Engineer: The target is an RNA polymerase sigma-70 region 2 domain-containing protein from the Parcubacteria group, and the binder is a small designed protein of 93 residues.
Target sequence: MLGKRFEKELEMIENALQDEQSKDEFKEYLKPLVEAIAEAYYKNKKARRVSKKKLIEAGWAHFDFALKKYKERAELMMERKNELFYFSTYFTWFIRQGIVEYLKSLDKK
Starting binder: SRERERREREAYQILTRLQAIGYRLERAESRLDGSSMAKRLLKALEALEKVFHRVDRAIDRGEPLSPEFVREVEALERRAEELLREAVRRIQQ

Predicted starting complex, target first:
């Protein structure tokens, strides 16, 4: 089933919800993921007019929301004895949402 | 109601499947980075993203998913699975 990594990640999430230092540590843990997704968008022709740094920053826009929602989803999935998924997998959808929203905002004049 | 419980269970099952497919698409996209296949994989991820957030929001609000939307999701999943099979063959070549 899910092992020690899942339990560790859930603990990091609970700490991140209560403490700014813990949240910063969790973000460092997730940083390679955000960078990888931002890199994919940076290589897209639409994104070439923006810096990769700006895309990475946009990838974090929904982090706090995703963190709270994941805890709710994990609790419900455990209650139903469903197979759980890592926060990092769940978070990717919010990374993309932030990047796409940022790119769309650049078309505003 | 029994119909409501069925639709709620269905929404959680869809959410779980989308997570699994999304993970596989991301890994394949990364492995084929810079190719035309990688662009197709990213496009598939964008389509799944929209569906994911709609399902996730529906669960949050306790709203059932329409049969038409469920069929749309399933069609999208099938197309993503086909793309993944092609991507795996290219990675293994």
């Amino acid at each position: 089933m899910l092992g020690k990594r899942f339990e560790k990640e859930l603990e990091m999430i609970e700490n991140a919800l209560q403490d700014e230092q813990s949240k910063d540590e969790f973000k460092e843990y997730l940083k390679p993921l955000v960078e990888a997704i931002a890199e994919a968008y940076y290589k897209n022709k639409k994104a070439r007019r923006v810096s990769k740094k700006k895309l990475i920053e946009a990838g974090w826009a929904h982090f706090d929301f995703a963190l709270k929602k994941y805890k709710e989803r994990a609790e419900l999935m455990m209650e139903r004895k469903n197979e759980l998924f890592y926060f990092s997998t769940y978070f990717t959808w919010f990374i993309r949402q932030g990047i796409v929203e940022y790119l769309k905002s650049l078309d505003k004049k | 109601s029994r119909e409501r419980e069925r639709r709620e269970r269905e929404a959680y099952q869809i959410l779980t499947r989308l997570q699994a497919i999304g993970y596989r698409l991301e890994r394949a996209e990364s492995r084929l980075d810079g190719s035309s296949m990688a662009k197709r994989l990213l496009k598939a991820l964008e389509a799944l993203e929209k569906v994911f957030h709609r399902v996730d929001r529906a669960i949050d609000r306790g709203e059932p998913l329409s049969p038409e939307f469920v069929r749309e999701v399933e069609a999208l999943e099938r197309r993503a699975e086909e793309l993944l099979r092609e991507a795996v063959r290219r990675i293994q070549q």
Everything said here about binding, structures and outcomes alike, is computed; none of it has been measured. The first variant carries two mutations in the binder's helix 2: L to S at position 45 and D to Y at position 56. How does it fare?

Analyst: It comes out far behind the starting design in the prediction, so the start remains the running best. L45 packs on the target's R96. D56 does more: it forms a salt bridge with the target's R73, its backbone hydrogen-bonds to the same residue, and it also hydrogen-bonds to and packs on Y90. The variant has no dependable modelled arrangement, so its new contacts can't be read. One likely factor is that tyrosine has no negative charge to offer R73, but the two mutations aren't separated.

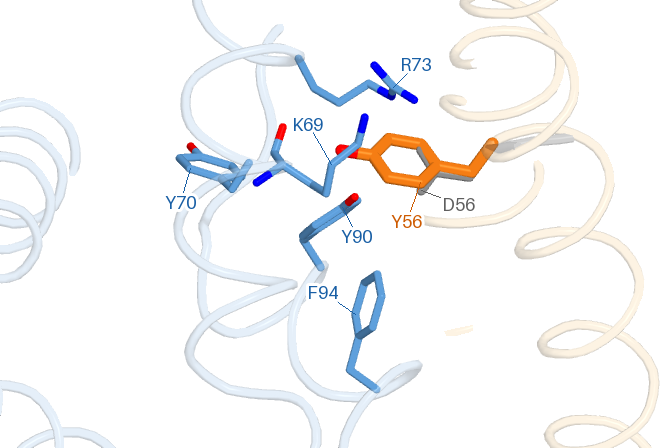
Close-up of D to Y at position 56, laid onto the earlier design's pose, with the old side chain gray, the new one orange and target residues K69, Y70, R73, Y90 and F94 blue. Throughout, dashed lines are the polar contacts of just the one model drawn; only those that persist from model to model count as bonds in the text.

Engineer: Next, two neighbors in helix 2: E to A at position 49 and K to E at position 50.

Analyst: A plain predicted gain, and both mutations are carried forward. E49 packs on the target's W93, R96 and Q97; A49 is smaller and keeps only W93. K50 has no steady partner, whereas E50 forms a salt bridge with the target's K104. Elsewhere, D56 stops packing on Y90 and D60 stops packing on K69. The new pairing of opposite charges at K104 probably helps, though the pair was only tried together.

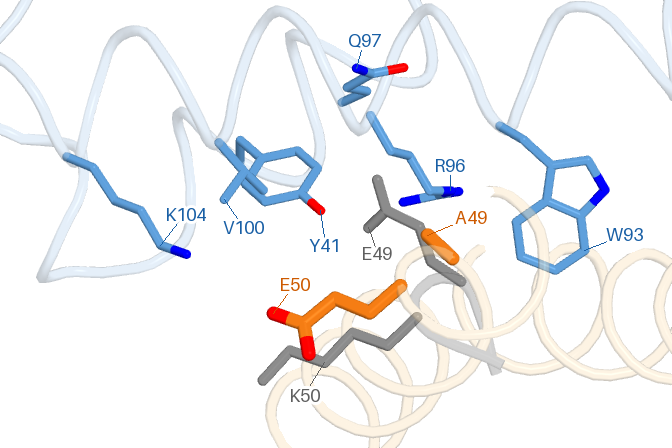
Close-up of E to A at position 49 and K to E at position 50, with target residues Y41, W93, R96, Q97, V100 and K104.

Engineer: Now helix 1, with E to Y at position 26 and E to P at position 29.

Analyst: Roughly level with the running best, which stays in place. E26 packs on and hydrogen-bonds to the target's T92 and forms a salt bridge with R96. Y26 gives up both polar contacts and packs on I37 and T92 instead. Position 29 only grazes the target's A40, before and after. Around them, A49 gains packing on R96 and D56 on Y90, while H53 loses its hydrogen bond to the backbone of W93, Q19 its packing on W93, and E46 its packing on Y41. Gains and losses may simply offset each other.

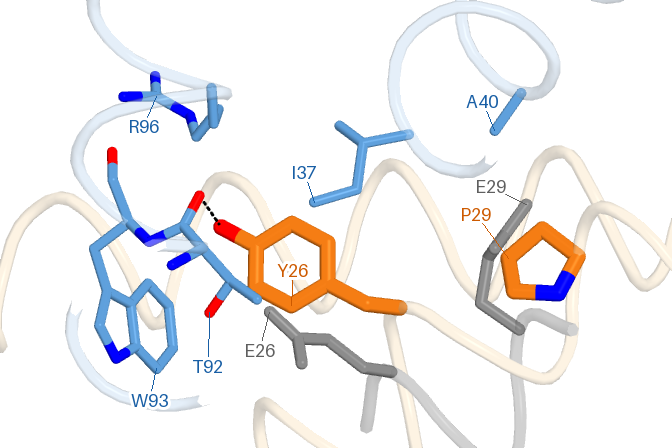
Close-up of E to Y at position 26 and E to P at position 29, with target residues I37, A40, T92, W93 and R96.

Engineer: What about E to K at position 29 in helix 1, together with D to V at position 56 in helix 2?

Analyst: The calculation strongly disfavors it, and the running best is unchanged. E29 has only slight contact with the target's A40. D56 is far busier, with salt bridges to K69 and R73, a backbone hydrogen bond to R73 and a hydrogen bond to Y90. The model gives no reliable placement for either new residue. Valine is uncharged and can't answer those two positive residues, which probably hurts, but K29 may contribute as well.

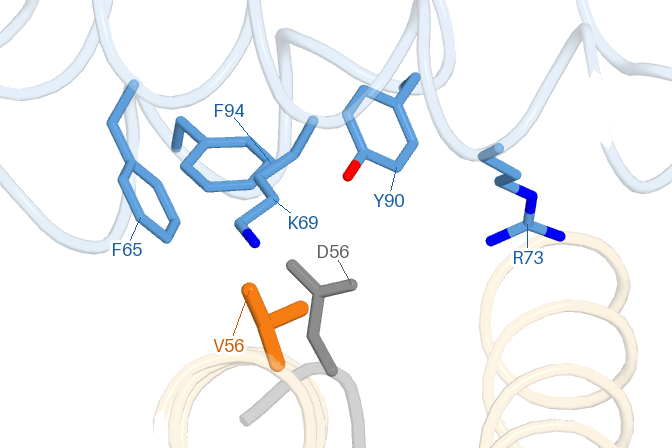
Close-up of D to V at position 56, with target residues F65, K69, R73, Y90 and F94.

Engineer: The next variant has E to R at position 8 in helix 1 and K to A at position 39 in helix 2.

Analyst: It scores above the running best, a plain predicted gain, and replaces it. The contacts don't explain why. E8 has no steady partner in the running best, and R8 only brushes the target's L76. Position 39 stays at the edge of N44 with either residue. Two contacts even disappear: Q19 packing on W93, and the salt bridge from D56 to K69.

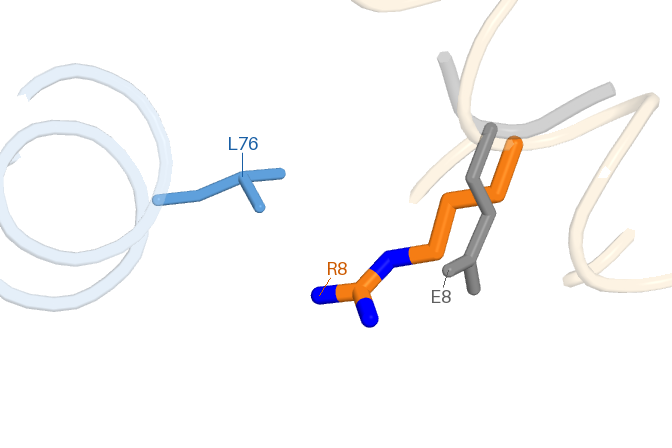
Close-up of E to R at position 8, with target residue L76.

Engineer: Then Q to E at position 19 in helix 1, with E to D at position 50 in helix 2.

Analyst: A large predicted loss; neither mutation is kept. Q19 packs on the target's F85 and hydrogen-bonds to W93. E19 packs on F85 and T89 but loses the W93 hydrogen bond. D50 no longer holds the salt bridge to K104, perhaps because aspartate is shorter than glutamate. The variant can't say which change costs more.

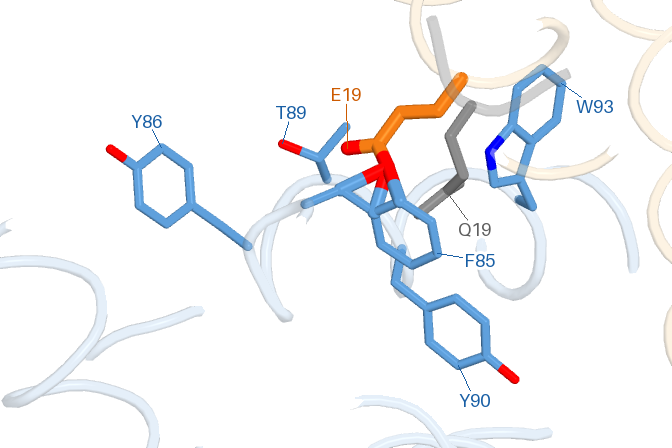
Close-up of Q to E at position 19, with target residues F85, Y86, T89, Y90 and W93.

Engineer: Two more helix 2 mutations: E to K at position 46 and E to L at position 50.

Analyst: The modelled interaction gets much weaker, and the running best holds. E46 packs on the target's Y41 and V100, and E50 has its salt bridge with K104. The variant's own contacts are too uncertain to describe. Both mutations remove a negative charge, and the one at position 50 had a lysine partner, so lost charge pairing is a reasonable suspect.

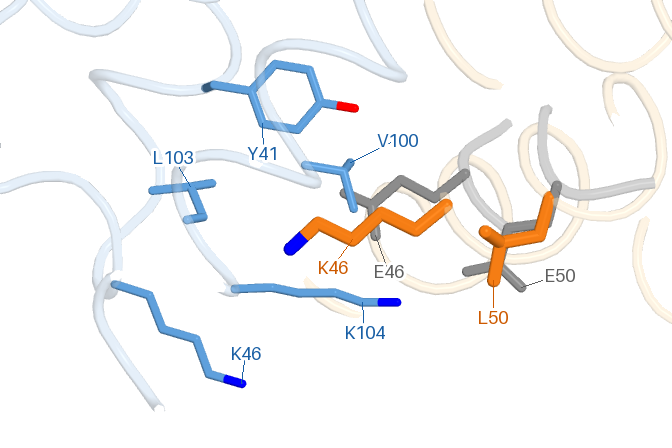
Close-up of E to K at position 46 and E to L at position 50, with target residues Y41, K46, V100, L103 and K104.

Engineer: Position 50 again, this time E to T, with I to R at position 59 further along helix 2.

Analyst: Far behind in the prediction, and not carried forward. T50 has no steady contact, so the K104 salt bridge is gone. I59 packs on the target's R73; R59 instead sits near K69 and R73, two residues of its own charge, though it does form a salt bridge with E72. Nearby, D56 loses its salt bridge and backbone hydrogen bond to R73, and D60 loses its salt bridge to R73. L15 picks up packing on R73. Adding positive charge beside K69 and R73 probably disturbs this region, on top of whatever T50 costs.

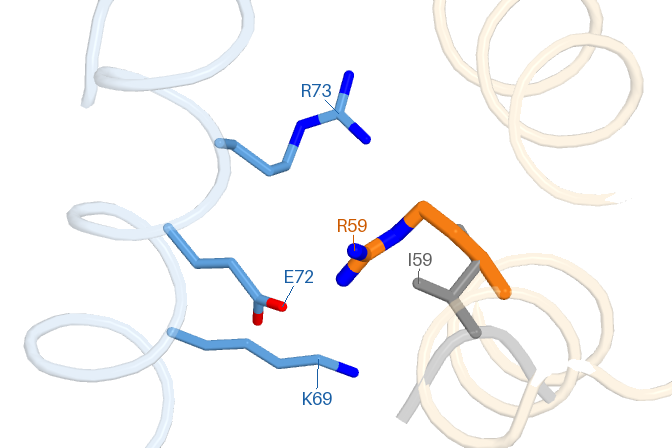
Close-up of I to R at position 59, with target residues K69, E72 and R73.

Engineer: How about A to Y at position 39 and H to D at position 53, both in helix 2?

Analyst: Another large predicted loss, leaving the running best as it was. Y39 gains packing on the target's N44. H53, however, packs on W93, F94 and Q97 and hydrogen-bonds to both Q97 and the backbone of W93, while D53 keeps only a faint touch on Q97. Aspartate is smaller and lacks histidine's aromatic ring, which may explain the lost packing. Y39 could still share the blame.

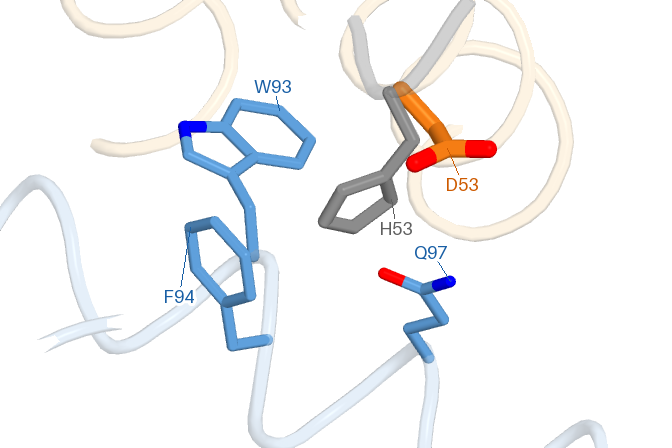
Close-up of H to D at position 53, with target residues W93, F94 and Q97.

Engineer: Now Q to F at position 19 in helix 1 and H to N at position 53 in helix 2.

Analyst: Strongly disfavored by the calculation, so both original residues stay. Q19 gives up its packing on the target's F85 and its hydrogen bond to W93; H53 gives up the contacts with W93, F94 and Q97 just described. What replaces them is unclear, as the modelled placement isn't trustworthy. Phenylalanine's side chain can't form glutamine's hydrogen bond, a plausible part of the loss.

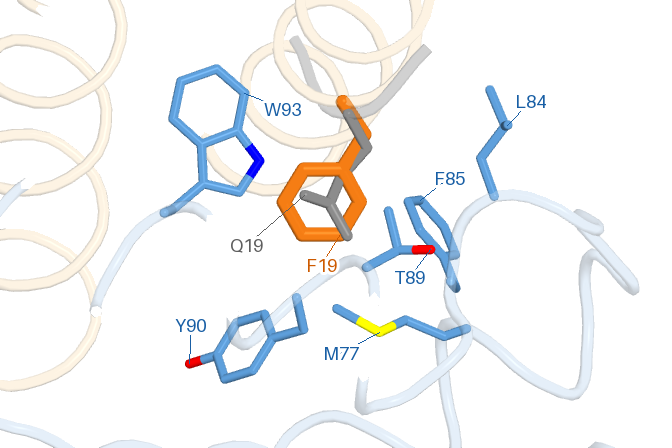
Close-up of Q to F at position 19, with target residues M77, L84, F85, T89, Y90 and W93.

Engineer: R to Y at position 8 in helix 1, and D to S at position 56 in helix 2?

Analyst: It scores below the running best, a plain loss rather than a large one, and is dropped. Position 8 merely skims the target's L76 either way. S56 keeps the backbone hydrogen bond to R73 and adds one from its side chain, but loses the salt bridge to R73 and the hydrogen bond to Y90. Q19 also loses its hydrogen bond to W93, and I59 its packing on R73. Serine is polar but uncharged, which may be why it only partly stands in for aspartate.

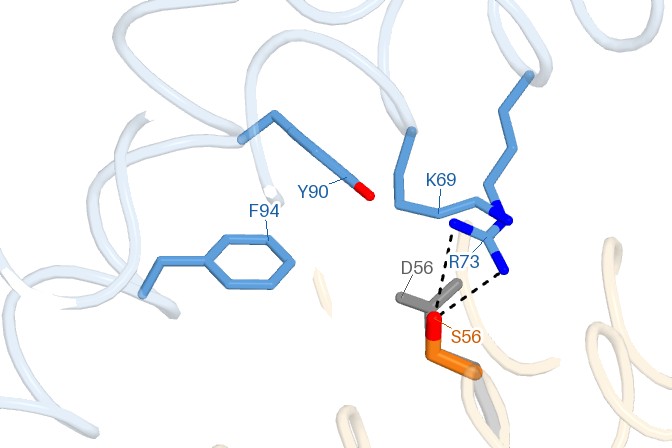
Close-up of D to S at position 56, with target residues K69, R73, Y90 and F94.

Engineer: Next, isoleucine at two places: E to I at position 26 in helix 1 and F to I at position 52 in helix 2.

Analyst: A large predicted loss, with nothing carried forward. E26 has its hydrogen bond to the target's T92 and salt bridge to R96, while F52 packs on Y90 and W93. The variant has no settled pose from which to read replacements. Isoleucine isn't aromatic, so it may suit the two aromatic residues facing position 52 less well, but position 26 changes too.

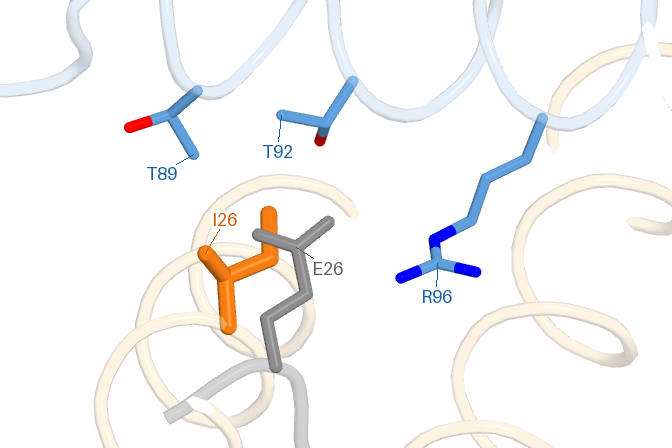
Close-up of E to I at position 26, with target residues T89, T92 and R96.

Engineer: L to F at position 18 in helix 1, then, with D to T at position 56 in helix 2.

Analyst: Well below the running best, which stands. Position 18 makes only marginal contact with the target's W93, before and after. T56 packs on F65 and loses every contact D56 had with R73 and Y90. T16 and Q19 now hydrogen-bond to R73, and F52 packs on F94, but Q19 loses its hydrogen bond to W93, H53 its hydrogen bond to Q97, and I59 its packing on R73. Losing the negative charge beside R73 is the likeliest contributor.

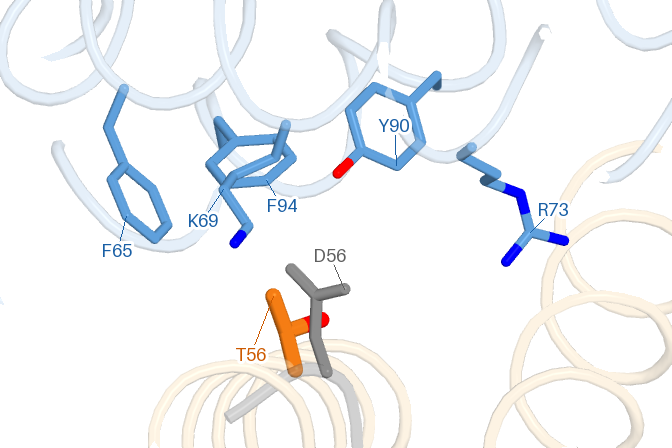
Close-up of D to T at position 56, with target residues F65, K69, R73, Y90 and F94.

Engineer: What do E to A at position 29 in helix 1 and D to G at position 60 in helix 2 do?

Analyst: Almost nothing on balance: the prediction puts them level with the running best, which is retained. A29 loses only a slight contact with the target's A40. D60 has salt bridges to K69 and R73 but sits near E72, which shares its charge; G60 merely touches R73. Meanwhile R8 packs on L76, and Q19 trades its hydrogen bond to W93 for packing there and a hydrogen bond to the backbone of Y90. These gains, and relief from E72, may offset the lost salt bridges.

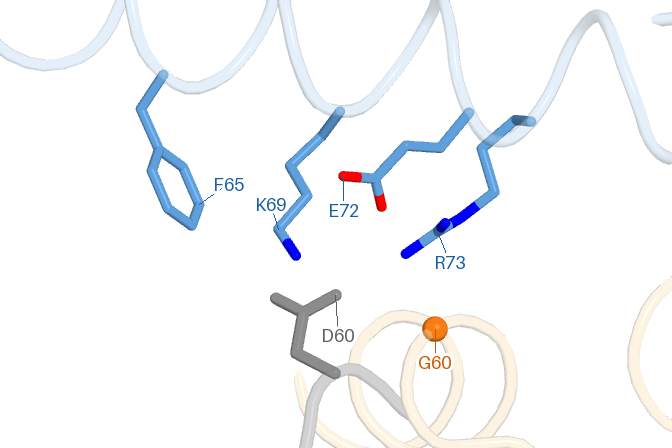
Close-up of D to G at position 60, with target residues F65, K69, E72 and R73.

Engineer: Two in helix 1: E to K at position 5 and L to A at position 18.

Analyst: Behind in the prediction by a plain margin, so the running best keeps E5 and L18. E5 forms a salt bridge with the target's R80; K5 has no steady contact. Position 18 stays at the fringe of W93. Q19 swaps its hydrogen bond to W93 for packing, and E29 gains a hydrogen bond to N44. Lysine has the wrong charge to pair with R80, which fits the loss, though L18 also shrinks.

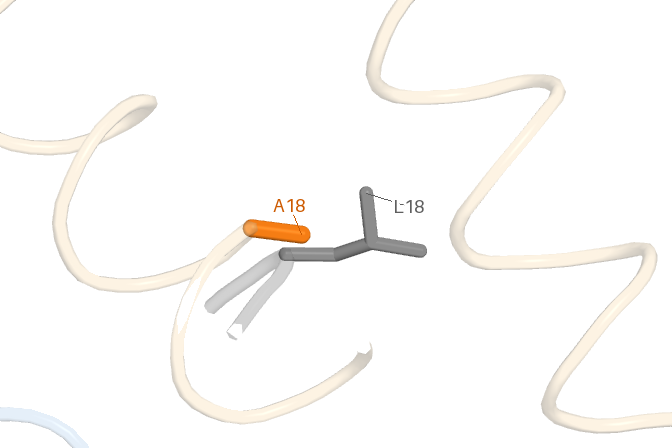
Close-up of L to A at position 18, with no target residue near enough to be drawn.

Engineer: Position 26 once more, E to T, along with A to V at position 38 in helix 2.

Analyst: This one is favored by the calculation, a plain gain, and it becomes the running best. E26 exchanges its contacts with the target's T92 and its salt bridge to R96 for T26's packing on I37 and hydrogen bond to R96. V38 adds a slight contact with A40 to the one with N44. E29 now packs on A40 and forms a salt bridge with R96, L45 packs on W93, and R9 no longer sits near the like-charged R80. The broader set of contacts probably helps, but credit can't be divided between the mutations.

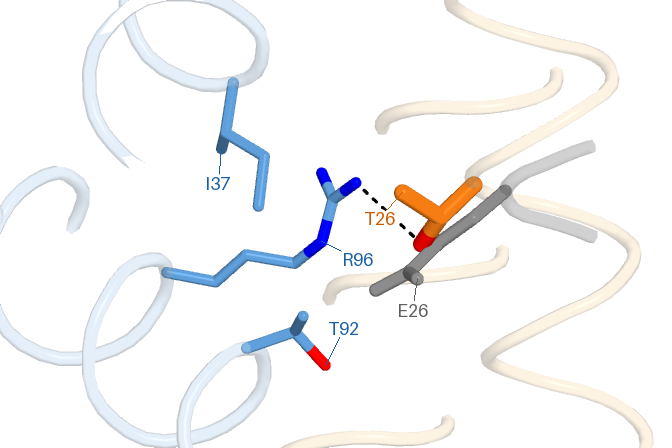
Close-up of E to T at position 26, with target residues I37, T92 and R96.

Engineer: And Q to G at position 19 in helix 1 with D to E at position 56 in helix 2, which keeps the charge?

Analyst: Far behind, even so, and not adopted. Q19 now packs on the target's Y90; G19 leaves only weak contacts with L84, T89 and W93. E56 retains the salt bridge to R73 and the hydrogen bond to Y90, and packs on both, but loses the salt bridge to K69 and the backbone hydrogen bond to R73. Glycine has no side chain to fill the space at position 19, a probable cost, while E56's extra length may also matter.

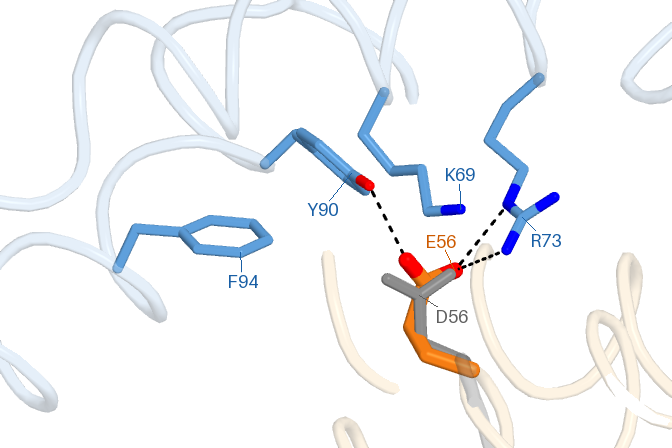
Close-up of D to E at position 56, with target residues K69, R73, Y90 and F94.

Engineer: Y to R at position 12 in helix 1 and H to M at position 53 in helix 2?

Analyst: A large predicted loss, and the running best survives. Y12 packs on the target's R73 and L76; R12 keeps only L76. M53 still packs on W93, F94 and Q97 but loses both of H53's hydrogen bonds. T26 also loses its packing on I37, and D56 its salt bridge to K69. Methionine can fill space but can't replace histidine's hydrogen bonding, which may explain part of the drop.

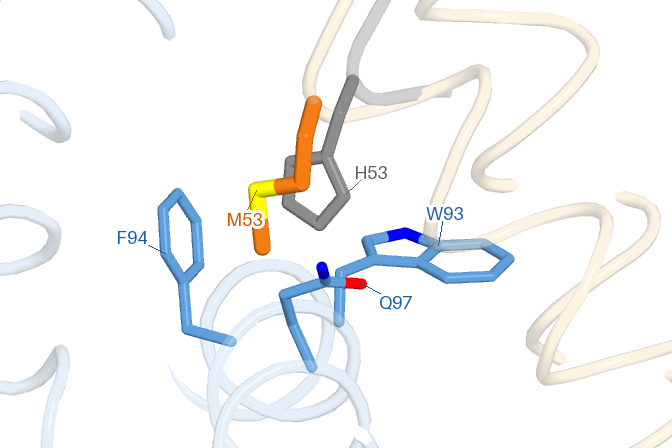
Close-up of H to M at position 53, with target residues W93, F94 and Q97.

Engineer: Which design ends up on top?

Analyst: The one with T26 and V38. It differs from the start by six mutations, E8R, E26T, A38V, K39A, E49A and K50E, and is predicted to bind far better than the start.
Final binder: SRERERRRREAYQILTRLQAIGYRLTRAESRLDGSSMVARLLKALEALAEVFHRVDRAIDRGEPLSPEFVREVEALERRAEELLREAVRRIQQ

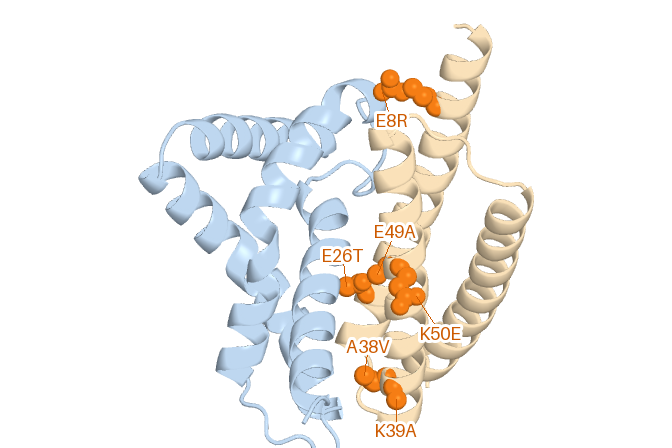
The whole final complex, with the target pale blue, the binder pale orange and the side chains that differ from the start shown as orange spheres.

Engineer: So what does this target want from a binder?

Analyst: The predictions favor negative charge toward its lysines and arginines, and a mix of packing and hydrogen bonding around its aromatic residues. Position 56 is the clearest case. Aspartate faces K69, R73 and Y90 there, and Y, V, T, S and E all came with losses, the smallest with serine. Charge alone isn't enough, since glutamate fared badly too, though every one of those variants carried a second mutation.

Position 53 favors histidine, which both packs and hydrogen-bonds around W93, F94 and Q97; D, N and M each came with a large loss. Position 19 favors glutamine, a mid-sized polar residue near F85, Y90 and W93, over E, F or G. At position 50, glutamate suits K104, and D, L and T all accompanied large losses. Those comparisons were paired as well.

Support is thinner elsewhere. An aromatic residue at 52, a hydrophobic one at 59 and tyrosine at 12 look worth keeping, each on the strength of one paired variant. Position 26 is more adaptable: threonine came with a gain and tyrosine broke even, while isoleucine lost alongside the change at 52. Positions 29 and 60 also tolerated some changes, despite the salt bridges D60 can make.

The main thing to avoid is taking negative charge away from K69, R73 and K104, or adding positive charge beside them. That isn't a ban on positive charge everywhere, because R8 arrived with a predicted gain that the contacts don't explain.